The target is a bacterial ACT domain-containing protein, or possibly one domain of it.

Target sequence: MRDLQPTLGSDEFVFVQAENWDEQAVAACREHEGLTLVMPRSACPDGAFPCRRITLGTVTDLAETGVMAWVSARLAEAGIPCNPMAGFCHDHLFVPAEQAERALEVLRQSVAGTTSV

Starting minibinder, 67 residues: QKYEPEVEILDEKGKDVLFFITYKGDTAYADFEDGEIVSFLASEGENQKDIGKIAEELYKEYLKEYN

The site is an exposed strand edge with neighboring strands and loops. The binder's fourth strand pairs with it through backbone hydrogen bonds to target V26, A28 and R30. All structures and effects here are computed, and none has been confirmed by experiment. Each trial is compared with the parent, the best design so far.

## Trial 1

What does F40→I/L41→F do in the binder's fourth strand?

Result: The pair is predicted to be strongly deleterious. In the parent, F40 rests against target W21, V26 and A27, and L41 against target A27 and H92. The variant has no reliable pose, and the two swaps' effects cannot be separated.

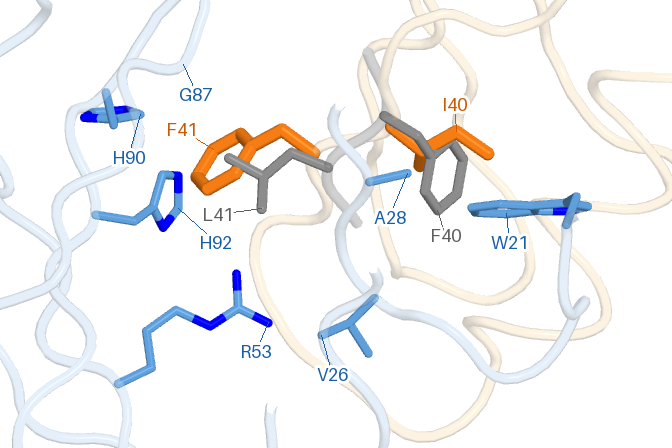
F40→I/L41→F laid onto the parent's pose near target W21, V26 and H92, with old side chains gray, new ones orange and target residues blue. These views use one predicted model apiece and draw its polar contacts as dashes; the text follows the consensus of the predictions, so the two can differ.

## Trial 2

How does L41→A fare?

Result: It is expected to reduce affinity. The binder can no longer be placed with confidence, perhaps because alanine is too short to replace leucine against target A27 and H92.

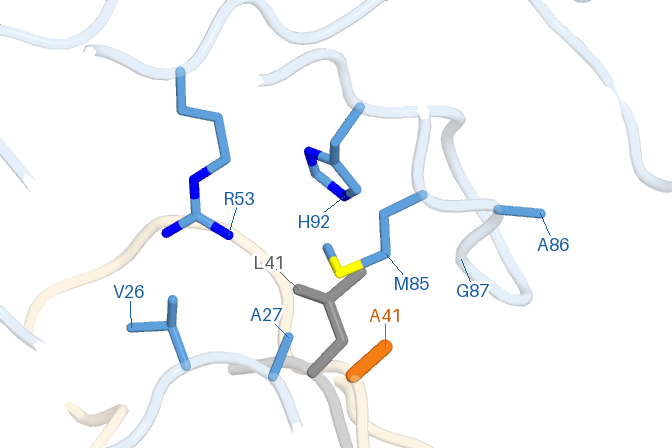
L41→A beside target A27, M85 and H92.

## Trial 3

What follows from S43→W, in the loop after the fourth strand?

Result: The variant is a poorer predicted binder. Serine only grazes target R53, and with tryptophan the pose becomes uncertain. The large ring may not fit here.

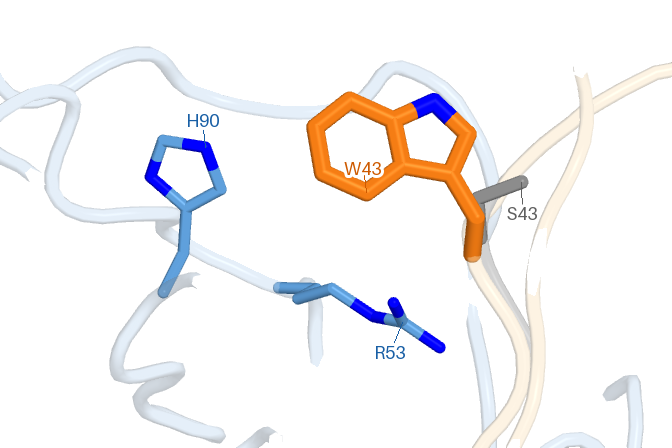
S43→W near target R53 and H90.

## Trial 4

What is the effect of F40→L alone?

Result: It is predicted to destabilize the complex greatly. No dependable pose emerges. Leucine is also hydrophobic, so the surface around target W21 and V26 probably favors phenylalanine's broad, flat ring.

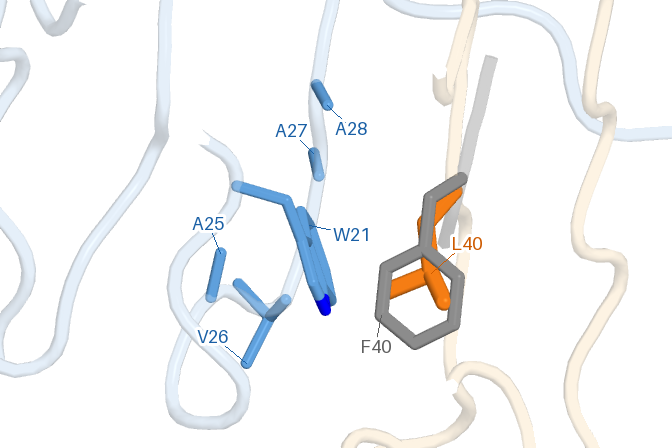
F40→L with target W21, V26, A27 and A28.

## Trial 5

How does Y29→E, in the third strand, compare?

Result: This swap is predicted to be beneficial and is carried forward. Tyrosine contacts target G87 and hydrogen-bonds to the backbone of target A86. Glutamate keeps the G87 contact and both touches target F88 and bonds to its backbone, suggesting that a carboxylate suits this loop. Elsewhere, binder F40 gains target A25 and binder E44 gains target F13, while binder Q48 loses its hydrogen bond to target D11.

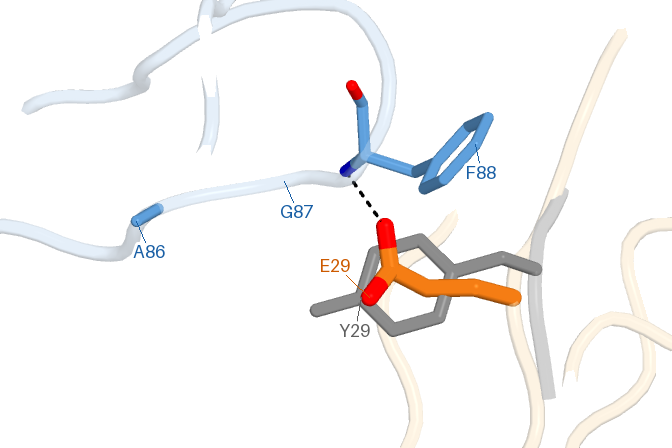
Y29→E beside target A86, G87 and F88.

## Trial 6

What does T22→E do in the second strand?

Result: It is predicted to be neutral, and the parent stays. Neither residue makes a consistent contact with the target.

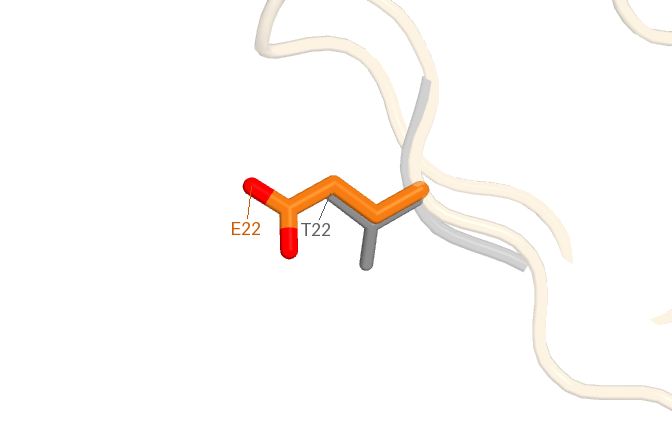
T22→E, with no target residue close enough to draw.

## Trial 7

What happens with K49→Y, in the first helix?

Result: It is expected to enhance affinity and joins the parent. Lysine touches target Q24, whereas tyrosine lies against target F13, V26 and P40 and hydrogen-bonds to target D11. A ring tipped with a hydroxyl plausibly suits this hydrophobic patch and its acidic rim. Binder Q48 also gains hydrogen bonds to target D11 and R53, although binder V38 and F40 lose packing against target R30 and A28, respectively.

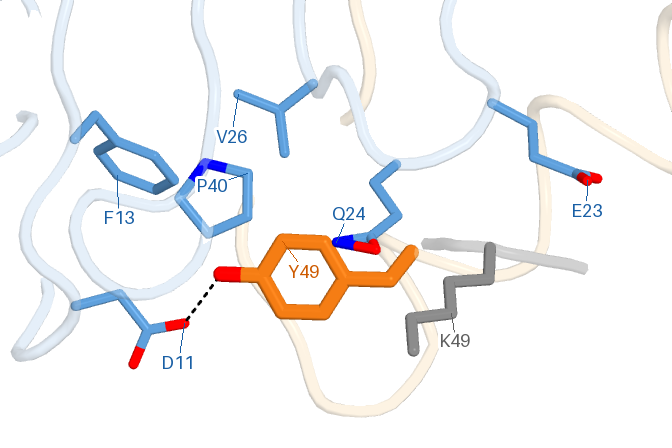
K49→Y among target D11, F13, Q24, V26 and P40.

## Trial 8

How does V38→L/A42→L fare in the fourth strand?

Result: The pair is predicted to diminish binding sharply. In the parent, V38 pairs its backbone with target R30, and A42 hydrogen-bonds to target V26 and R53. The variant's placement is unreliable. Extra bulk may disturb the strand pairing, but neither swap is tested alone.

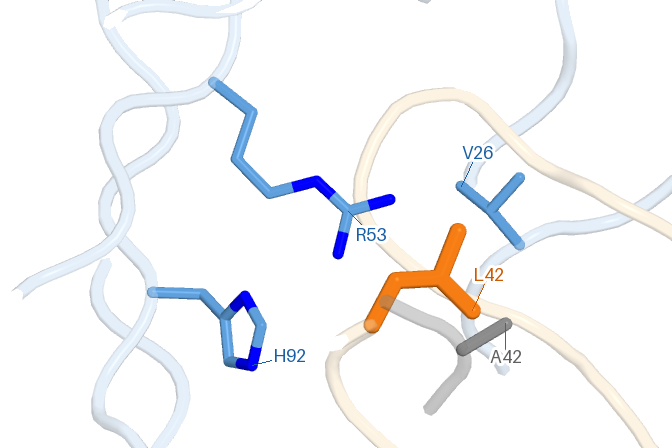
A42→L laid onto the parent's pose near target V26, R53 and H92.

## Trial 9

What is the effect of L41→E?

Result: This is a far poorer predicted binder. Leucine sits against target H92, while the glutamate variant finds no convincing pose. Together with the alanine swap, this suggests a need for nonpolar bulk, with partial burial of a charge especially costly.

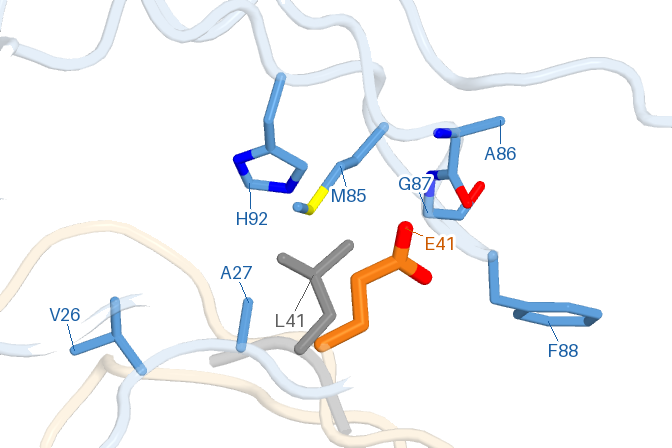
L41→E laid onto the parent's pose near target A27, M85 and H92.

## Trial 10

What does S39→A/E56→T do, spanning the fourth strand and first helix?

Result: The pair is predicted to boost binding, and both swaps are kept. Binder position 39 only brushes the target before and after. Binder E56 bonds to target W21 but lies near the like-charged target E23, whereas threonine hydrogen-bonds to both. Binder V38 and F40 also regain their packing against target R30 and A28. Relief of repulsion is plausible, though neither swap can be credited separately.

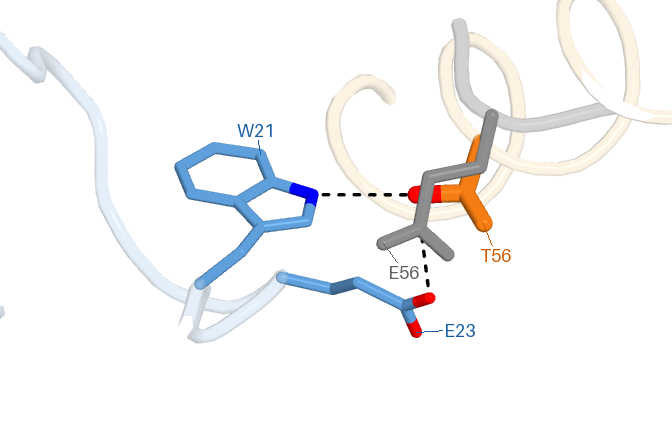
E56→T beside target W21 and E23.

## Trial 11

How does K53→Y, in the first helix, compare?

Result: Predicted binding is about the same, so lysine stays. Both side chains rest against target E23, and the ring finds no additional partner.

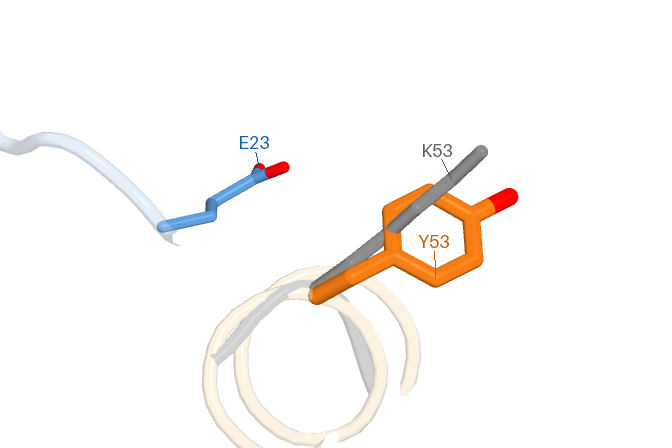
K53→Y beside target E23.

## Trial 12

What happens when Y49→K restores the starting residue?

Result: It is predicted to destabilize the complex. Lysine returns to target Q24, giving up target D11, F13, V26 and P40. Binder Q48 loses its bonds to target D11 and R53, and binder E44 its salt bridge to target R53. Tyrosine therefore seems to support its neighbors' contacts too.

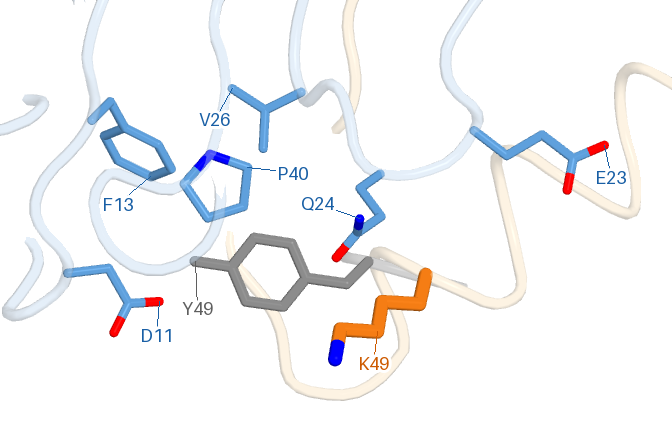
Y49→K among target D11, F13, Q24, V26 and P40.

## Trial 13

What does E36→Q do in the fourth strand?

Result: Affinity is expected to be roughly unchanged, and glutamate stays. Its salt bridge with target R30 becomes simple packing, so the charge appears dispensable.

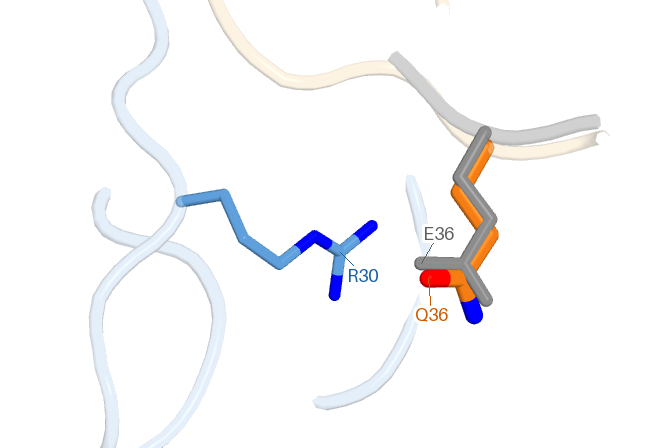
E36→Q beside target R30.

## Trial 14

How does F20→W fare in the second strand?

Result: The swap is predicted to be neutral and is not kept. Either ring contacts target F88 and C89, and the larger one reaches nothing new.

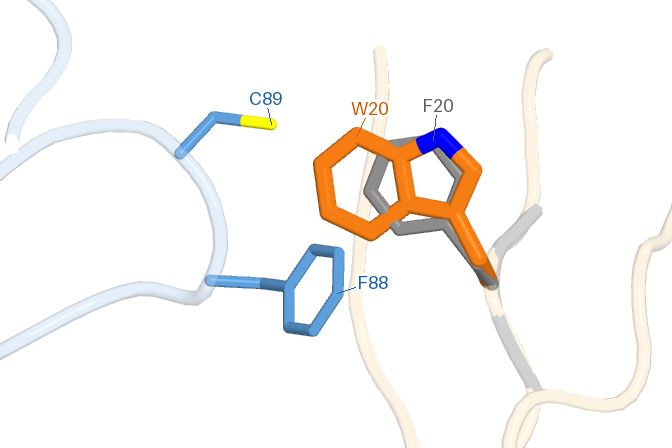
F20→W beside target F88 and C89.

## Trial 15

What follows from L41→P/S43→G?

Result: The pair is expected to reduce affinity greatly. In the parent, L41 contacts target M85 and H92, and S43 skims target R53 and H92. The variant cannot be placed reliably. Proline may distort the strand and glycine may loosen the loop, but their shares are unknown.

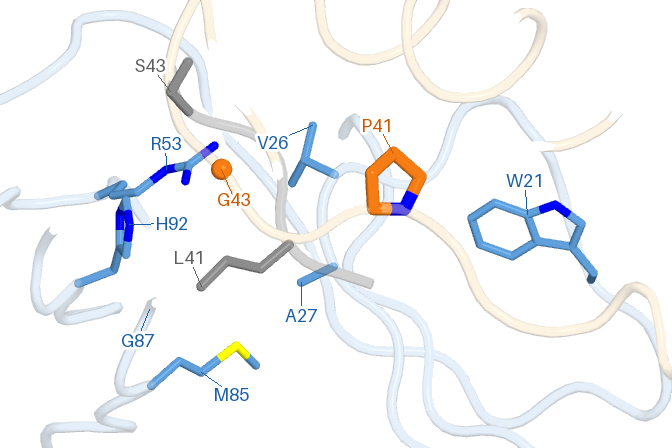
L41→P/S43→G laid onto the parent's pose near target R53, M85 and H92.

## Trial 16

What is the effect of E44→K, in the loop after the fourth strand?

Result: It is predicted to be highly deleterious. Glutamate forms a salt bridge with target R53, despite lying near the acidic target D11. Lysine still touches target G9 and gains a hydrogen bond to target T7, but loses the bridge. Pairing with the arginine apparently matters more than avoiding the aspartate.

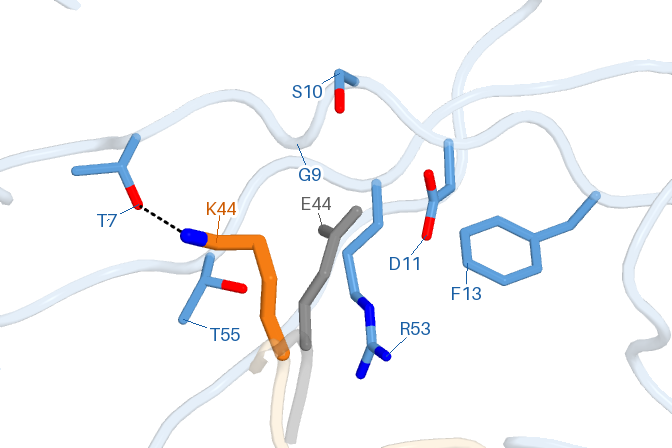
E44→K among target T7, G9, D11 and R53.

## What the target wants

The best design carries Y29→E/S39→A/K49→Y/E56→T. It is a far better predicted binder than the start, with a confidently modelled interface.

Final sequence: QKYEPEVEILDEKGKDVLFFITYKGDTAEADFEDGEIVAFLASEGENQYDIGKIATELYKEYLKEYN

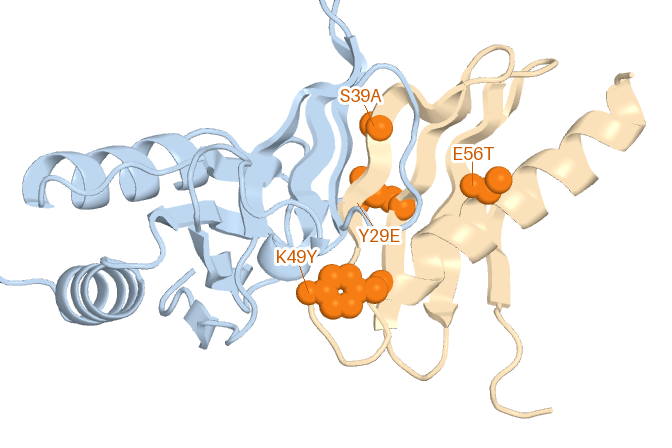
The final complex, with the target pale blue, the binder pale orange and side chains that differ from the start as orange spheres.

The predictions favor a binder strand paired with target V26, A28 and R30. It carries phenylalanine at binder position 40, against target W21, and leucine at 41, against target M85 and H92.

Around this core, they favor tyrosine at binder position 49 for the target's F13, V26 and P40 patch, glutamate at 44 for target R53, and glutamate at 29 for the backbone of target F88. Binder Q48 adds hydrogen bonds to target D11 and R53. Uncharged, polar threonine at 56, near target E23, is favored in combination with alanine at 39. Binder positions 20, 22, 36 and 53 each tolerate the one swap tried.

The predictions argue against leucine at binder position 40, alanine or glutamate at 41, tryptophan at 43, and lysine at 44 or 49. They also disfavor the paired swaps F40→I/L41→F, V38→L/A42→L and L41→P/S43→G, which suggests preserving the shape of the pairing strand and seeking gains around it.